Scientist: The target is the CSON010336 protein from Culicoides sonorensis: MPSDLEIEEIHNLLSRHRIQIGKDIEAHLLGLLVKKNVLTLDDEEFVSNGLTIDDKCNRLIEIISKNGYDKFQEFCYSIESEFTKLITDLINDGLNCSKLN

Our starting minibinder is: MSRRRFTREEYEYYERILREVKRRFRGEFRDFGNLNKEEVKELVDYIMDNFPELDQQEFGSVFSDLLGDPRLKIDLYFYFKRRKNQ

Predicted structure:
Amino acid sequence: MPSDLEIEEIHNLLSRHRIQIGKDIEAHLLGLLVKKNVLTLDDEEFVSNGLTIDDKCNRLIEIISKNGYDKFQEFCYSIESEFTKLITDLINDGLNCSKLN
Amino acid sequence: MSRRRFTREEYEYYERILREVKRRFRGEFRDFGNLNKEEVKELVDYIMDNFPELDQQEFGSVFSDLLGDPRLKIDLYFYFKRRKNQ
């Protein structure tokens, strides 16, 4: 079971990249996540029912972060080849010194 | 600036670590500039066992250039997080 700190770290990391996440949702990100079994069909419906792109981003970020690093790792591996910019930016941010300042 | 500059002493320390890594894995890693997934895990294990004072930023900054496949940075990140948070 992930700790609250673990969930918050992932949530903050994803939130820093919400603009790119929004663009990718408008492309085909959610469909790929369902195909790769990262999201259920119910999850996809929940995210898609967000009234704004910002709301959709919030909903997706909550689903990915709430189950800790296991879910976040699954997310990254499943979409890296098709959403390379997002995943590269997330992982570089996660490894980078800017997080420590 | 997203990344602080290292002092001369820090650079000298990191260079010593890199020399120790190259000495330790001489003949085992095929290409130090192009590590595969298994070699990345071996590197992470070695560094965390022998240089536990390195934090995530230092580890990423010092060793990211050894990764041949950029996607192996994903493996680095999650393996590091599991080791540090366990």
């Amino acid at each position: 079971m992930p700790s609250d700190l673990e969930i918050e770290e992932i949530h903050n990391l994803l939130s820093r990249h919400r603009i790119q996440i929004g663009k990718d949702i408008e492309a085909h990100l959610l469909g790929l996540l369902v195909k790769k079994n990262v999201l259920t069909l119910d999850d996809e419906e929940f995210v898609s029912n967000g009234l704004t792109i910002d709301d959709k981003c919030n909903r997706l970020i909550e689903i990915i972060s709430k189950n800790g690093y296991d879910k976040f790792q699954e997310f990254c591996y499943s979409i890296e080849s098709e959403f390379t910019k997002l995943i590269t930016d997330l992982i570089n941010d996660g490894l980078n010194c800017s997080k420590l300042n | 600036m997203s990344r602080r500059r290292f002092t001369r002493e820090e650079y000298e320390y990191y260079e010593r670590i890199l020399r120790e890594v190259k000495r330790r894995f001489r003949g085992e890693f095929r290409d130090f500039g192009n590590l595969n997934k298994e070699e990345v895990k071996e590197l992470v294990d070695y560094i965390m066992d022998n240089f536990p004072e390195l934090d995530q930023q230092e580890f990423g900054s010092v060793f990211s250039d050894l990764l041949g496949d950029p996607r192996l940075k994903i493996d680095l990140y999650f393996y590091f997080k599991r080791r540090k948070n366990q």

How does it sit?

Colleague: Every structure and binding effect we discuss is computed, not measured. The binder leans mainly on its fourth helix. Its I74, Y77 and F78 cover a largely hydrophobic target surface that includes Y69, F72, C76 and I91. Around them, binder R71, K81 and R82 form salt bridges with target E80, E9 and D70, respectively.

Scientist: That's our baseline. Swap I to F at position 74 and K to E at position 81. Which design binds more tightly?

Colleague: The baseline is predicted to, and the variant has no reliable pose. In helix 4, binder I74 nestles among target Y77, E80, I87 and I91, where a ring may fit poorly. The other swap puts an acid where lysine paired with target E9. Either could hurt.

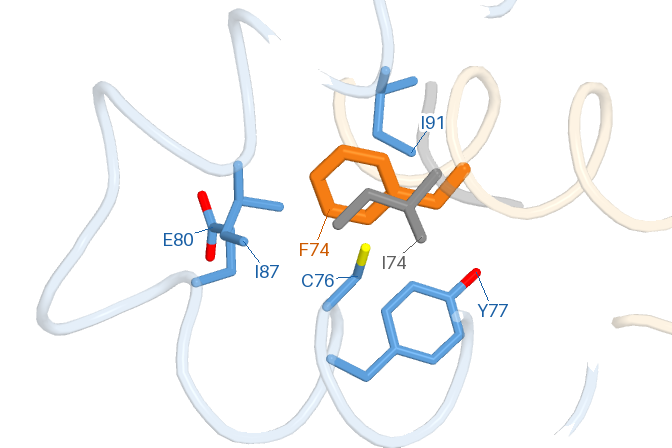
I to F at binder position 74 beside target Y77, E80, I87 and I91, with the old side chain gray, the new orange and target residues blue. Dashes in these pictures mark polar contacts in a single prediction; the text goes by what most predictions agree on, which may be fewer bonds.

Scientist: Do Q to F at position 57, Y to F at 77 and K to M at 81 cost us anything?

Colleague: No, predicted binding improves, and this becomes the baseline. In helix 3, binder 57 moves from target C97 to L95 and N96. Binder F77 keeps its hydrophobic neighbours except target Y69, which M81 still touches, and binder K84 takes over the bridge to target E9. Added hydrophobic contact may help, but no swap is isolated.

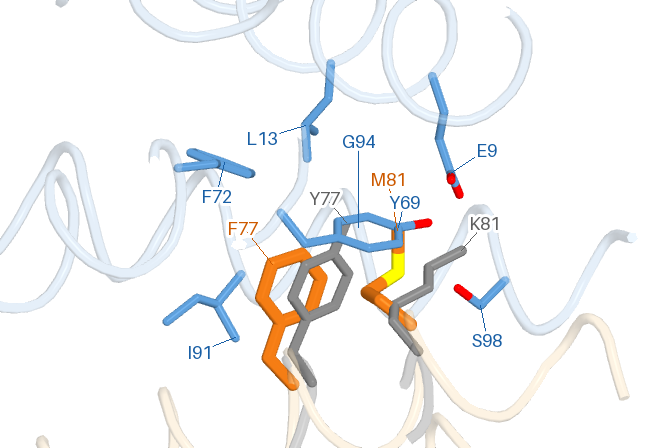
Y to F at binder position 77 and K to M at 81, near target E9, Y69, F72 and I91.

Scientist: What do R to W at position 71 and F to V at 77 do?

Colleague: They sharply erode predicted binding, leaving no dependable pose. Binder R71 lies against the target's Y77, while binder F77 spans target F72, I91, G94 and L95. Valine may be too short for that, though the bulky tryptophan could also interfere.

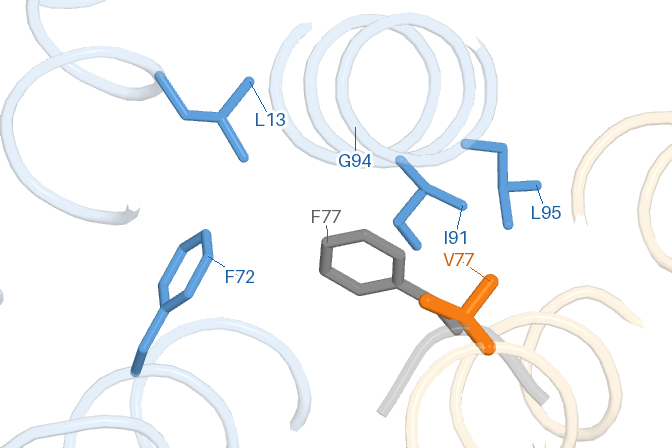
F to V at binder position 77, overlaid on the earlier pose, near target F72, I91 and L95.

Scientist: Would K to R at position 73, F to Y at 78 and R to F at 82 bind any differently?

Colleague: Yes, far more weakly in the prediction, with placement uncertain. All are in helix 4. Binder K73 hydrogen-bonds to target N92, and R82 holds target D70 and Q73 through polar bonds that phenylalanine cannot make. Tyrosine also brings a hydroxyl to where F78 meets target Y69, F72, Q73 and C76.

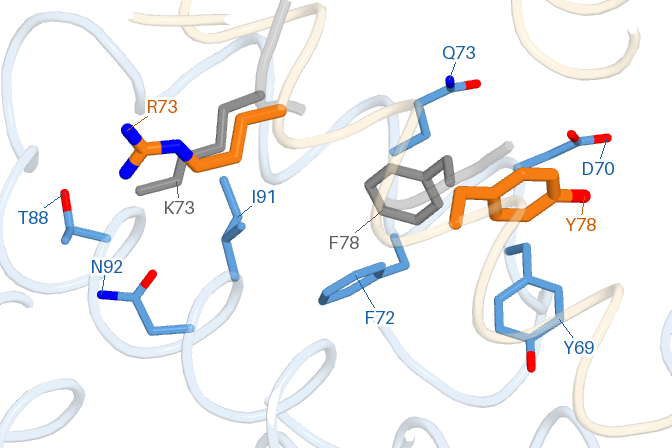
F to Y at binder position 78 and K to R at 73, near target F72, Q73 and N92.

Scientist: Compare M to S at position 1 plus F to Q at 78 with the baseline.

Colleague: The baseline is predicted to bind much better, and the variant finds no convincing pose. Binder M1, at the chain's tip, only grazes target D93 and N96, so the likelier cause is trading the well-packed F78 ring for a polar amide.

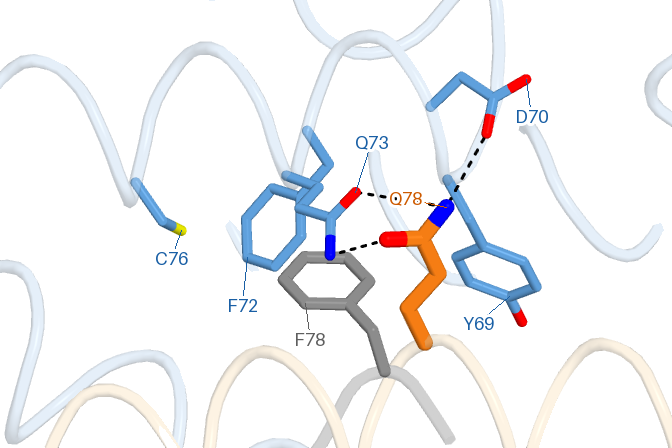
F to Q at binder position 78, near target Y69, F72 and C76.

Scientist: Is there a price for D to Q at position 55, Q to M at 56 and F to I at 77?

Colleague: Yes, a large predicted loss, with no trustworthy pose. Binder D55, in a loop, gives up the charge that pairs with target K99, while Q56 only brushes target L95. Isoleucine keeps position 77 hydrophobic but may not replace a flat ring.

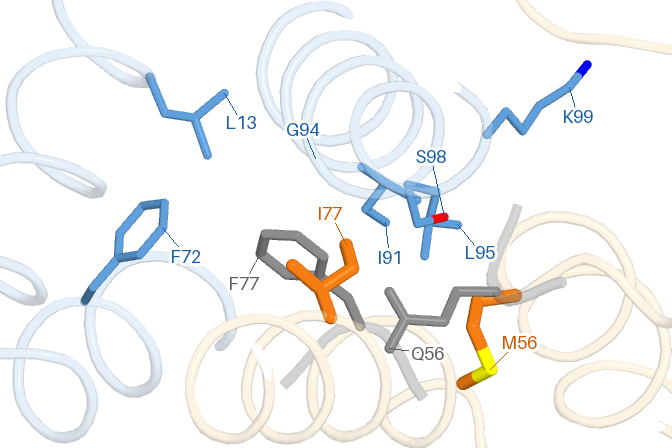
F to I at binder position 77 and Q to M at 56, near target F72, I91, L95 and K99.

Scientist: How do D to N at position 75, F to E at 78 and R to Y at 82 change things?

Colleague: Predicted binding falls steeply, and the pose is unresolved. Binder D75 hydrogen-bonds to target Y77, which asparagine might do less well. Glutamate puts charge on a hydrophobic patch, and losing R82 removes the bridge to target D70. Any could contribute.

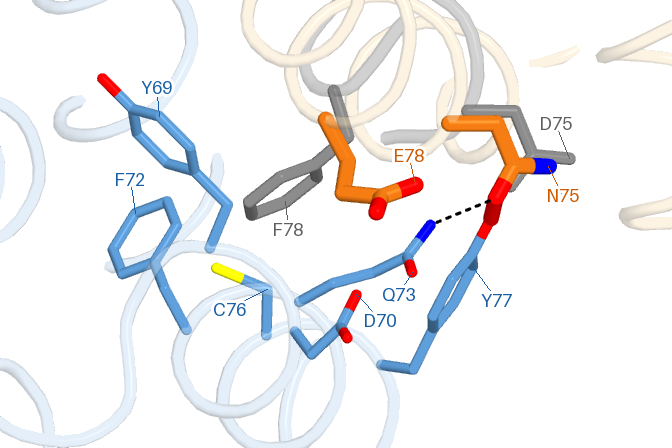
F to E at binder position 78 and D to N at 75, near target F72, C76 and Y77.

Scientist: Would D to N at position 55, I to F at 74 and M to F at 81 make a difference?

Colleague: Yes, much weaker predicted binding, without a settled pose. The bridge to target K99 loses its acid, and rings replace slimmer side chains beside target I87 and Y69. Crowding is plausible, but unproven.

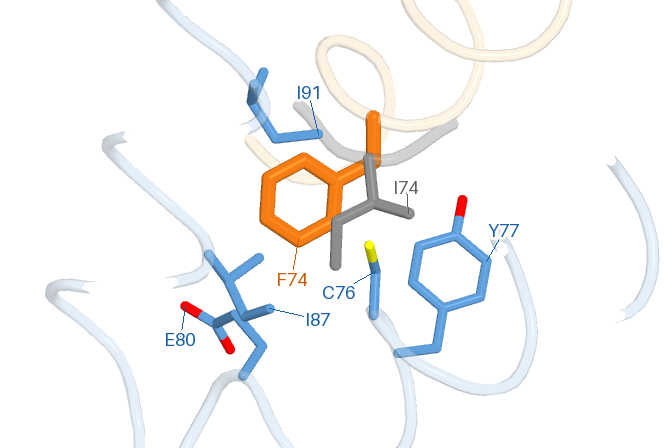
I to F at binder position 74, near target C76, I87 and I91.

Scientist: Take R to A at position 4 with F to I at 77. Which is tighter, that or the baseline?

Colleague: The baseline, by a wide predicted margin, and the variant cannot be placed reliably. Removing binder R4 from its loop should, if anything, ease repulsion with target K99. That points toward the lost ring at binder 77.

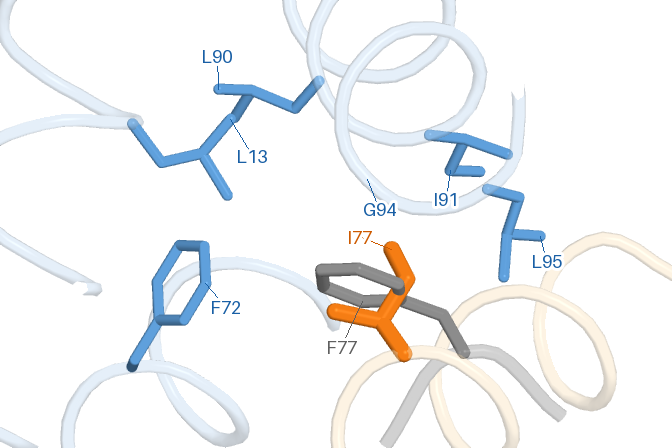
F to I at binder position 77, near target F72, I91 and L95.

Scientist: Do F to M at position 57 and F to Y at 80 cost any binding?

Colleague: No, predicted binding holds about level, so the baseline stays. Binder M57 keeps target N96 but lets go of L95, which binder L76 picks up as the pose shifts. Neither ring at binder 80, in helix 4, makes lasting contact. Both positions seem to have some latitude.

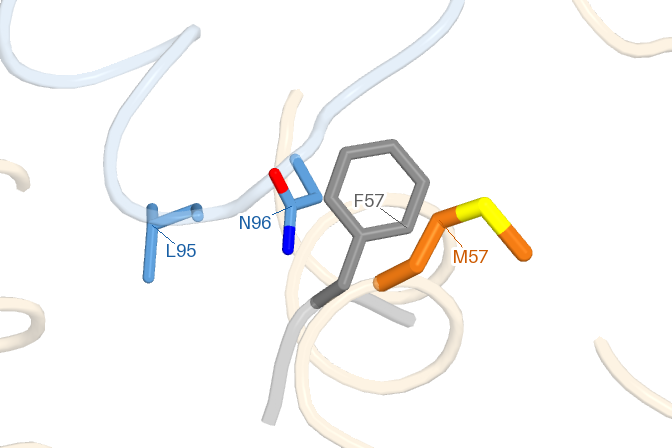
F to M at binder position 57 near target L95 and N96, with the old binder overlaid on the new pose.

Scientist: Explain the effect of K to E at position 37, F to I at 77 and K to R at 84.

Colleague: They greatly weaken predicted binding, and no clear pose emerges. Binder K37, in helix 2, hardly reaches target Y77, and arginine at 84 keeps the charge for target E9. Isoleucine at binder 77 is again the suspect, recurring across otherwise different losses.

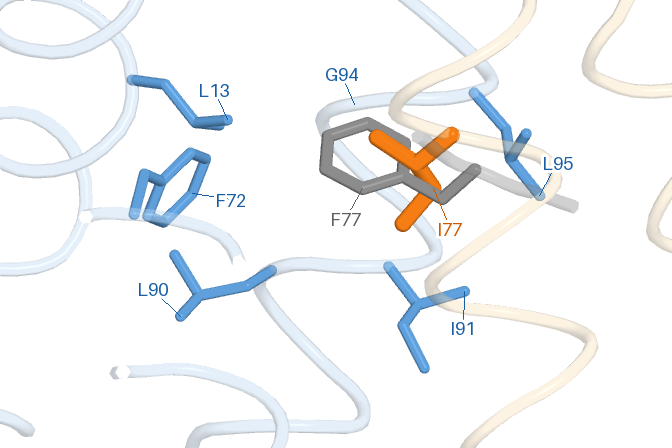
F to I at binder position 77, near target F72, L90 and I91.

Scientist: Would Q to D at position 56 and F to L at 59 bind differently?

Colleague: Yes, more strongly as modelled, and both swaps enter the baseline. The contacts don't explain it. In helix 3, binder 56 trades a glancing touch of target L95 for one of S98, and 59 has no stable contact either way. Binder K84 even loses its bridge to target E9.

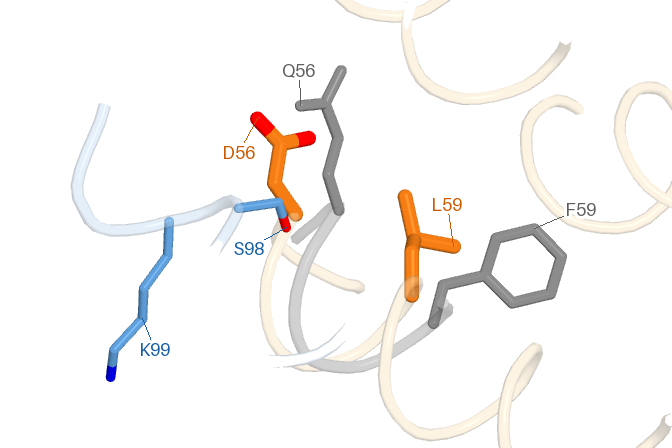
Q to D at binder position 56 and F to L at 59 near target S98 and K99, with the old binder overlaid on the new pose.

Scientist: Set D to N at position 56, F to H at 57 and F to M at 78 against that baseline.

Colleague: The baseline is predicted to bind better. Binder N56 remains peripheral, and H57 gains hydrogen bonds to target N96. But M78 loses the ring's contact with target C76, and the hydrogen bonds to target N92 and Q73 disappear. Helix 4 may be seated less well.

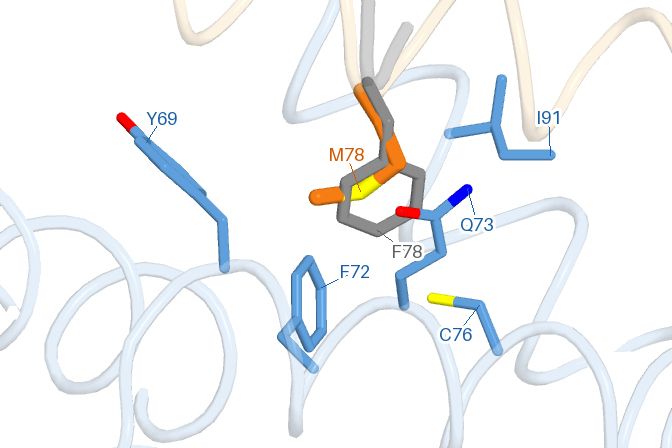
F to M at binder position 78, near target Y69, F72, Q73 and C76.

Scientist: Do we lose anything with R to L at position 3, D to G at 75 and F to Y at 78?

Colleague: Yes, a great deal of predicted binding, along with any credible pose. Binder R3, in a loop, rests against target N96. Glycine removes the side chain bonded to target Y77 and may loosen helix 4, while the added hydroxyl at binder 78 may again fit badly.

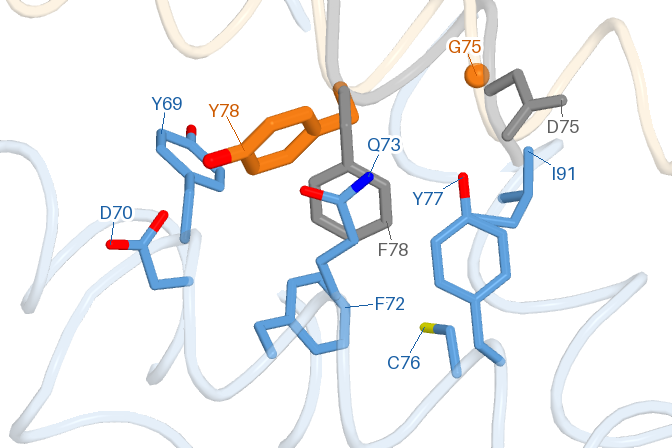
F to Y at binder position 78 and D to G at 75, overlaid on the earlier pose, near target F72, C76 and Y77.

Scientist: What comes of F to Y at position 51, P to T at 70 and F to W at 80?

Colleague: They boost predicted binding, and all carry forward. In helix 4, binder P70 only skims target E80 and T88, whereas threonine packs against the first and hydrogen-bonds to the second. Binder 80 touches target L95 with either ring, and loop position 51 stays clear. Threonine offers the most visible explanation, though it isn't tested alone.

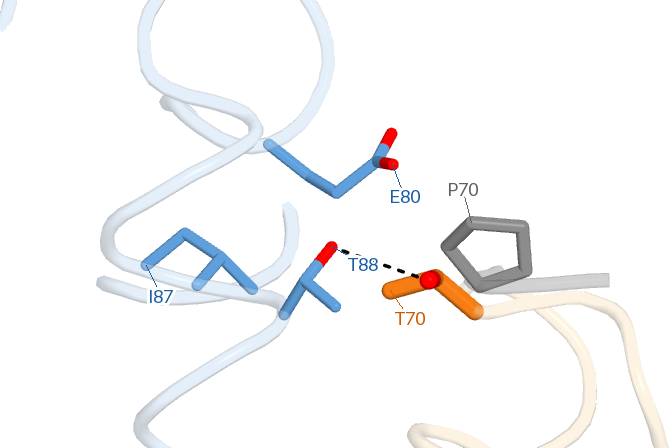
P to T at binder position 70, near target E80, I87 and T88.

Scientist: Would Y to L at position 14 and F to Y at 77 alter binding?

Colleague: Yes, it is predicted to strengthen, giving a new baseline. In helix 1, binder L14 reaches target L100, where tyrosine made no lasting contact. The restored binder Y77 keeps the ring's neighbours and adds target F72. Binder R3 also gains a bridge to target D93. Both swaps may contribute.

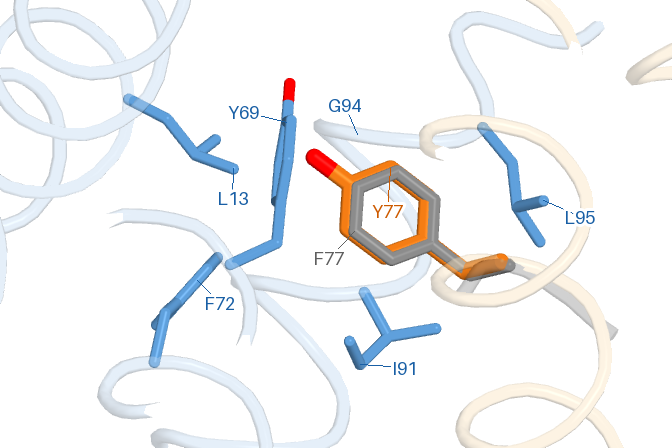
F to Y at binder position 77, near target Y69, F72, I91 and L95.

Scientist: Between the baseline and I to D at position 74 with M to L at 81, which binds better?

Colleague: The baseline, by far, in the prediction. Binder L81 still meets target Y69. D74, however, loses target C76 and I87 and sets its negative charge beside target E80. Poorer packing and repulsion probably explain the drop.

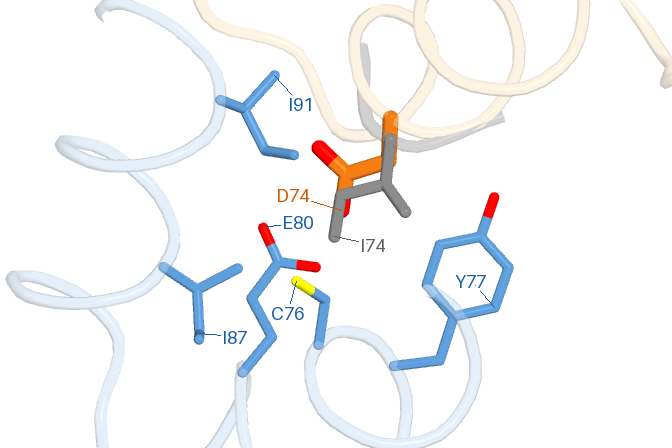
I to D at binder position 74, near target C76, E80 and I87.

Scientist: Do Y to I at position 11, K to M at 37 and I to F at 74 carry a cost?

Colleague: Yes, a heavy predicted one. In helix 1, binder 11 loses its packing with target L100, and 37 loses its faint touch of target Y77. Binder F74 keeps isoleucine's neighbours, so contacts alone show no fault there, although every design with that swap fares worse.

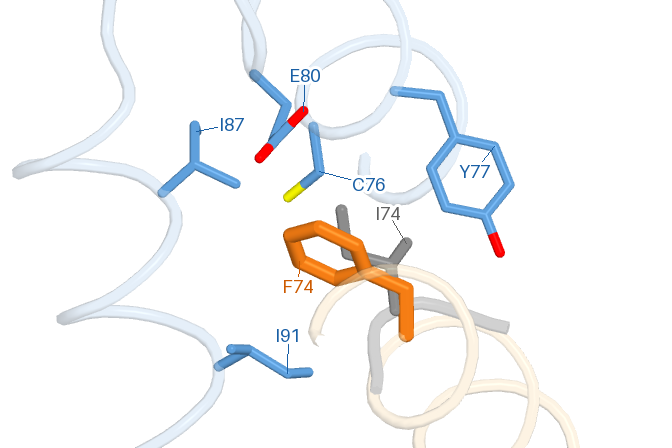
I to F at binder position 74, near target Y77, E80, I87 and I91.

Scientist: Which design is best overall?

Colleague: The one that gained L14 and regained Y77, with a confidently modelled interface and far better predicted binding than the start: MSRRRFTREEYEYLERILREVKRRFRGEFRDFGNLNKEEVKELVDYIMDNYPELDDFELGSVFSDLLGDTRLKIDLYFYWMRRKNQ

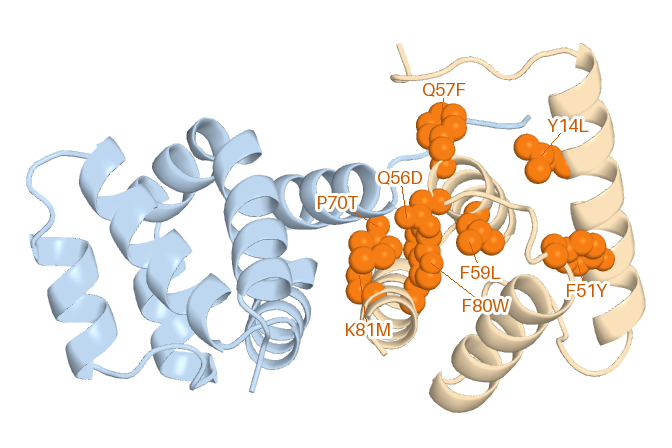
The final complex, with the target pale blue, the binder pale orange and side chains that differ from the start as orange spheres.

Scientist: So what does this target want from a binder?

Colleague: The predictions favor a hydrophobic face on binder helix 4: isoleucine at 74, tyrosine or phenylalanine at 77, and phenylalanine at 78. Around it, they favor polar partners, with binder T70 bonding to target T88, K73 to N92, D75 to Y77, and R82 to D70 and Q73. Binder W80 and M81 add packing against target L95 and Y69, while binder F6, Y11, L14 and L18 gather around target L100.

They disfavor an acid or a ring at binder 74, branched aliphatic side chains at 77, and polar or flexible replacements at 78. Since the swaps come in groups, these recurring patterns deserve more trust than any single attribution.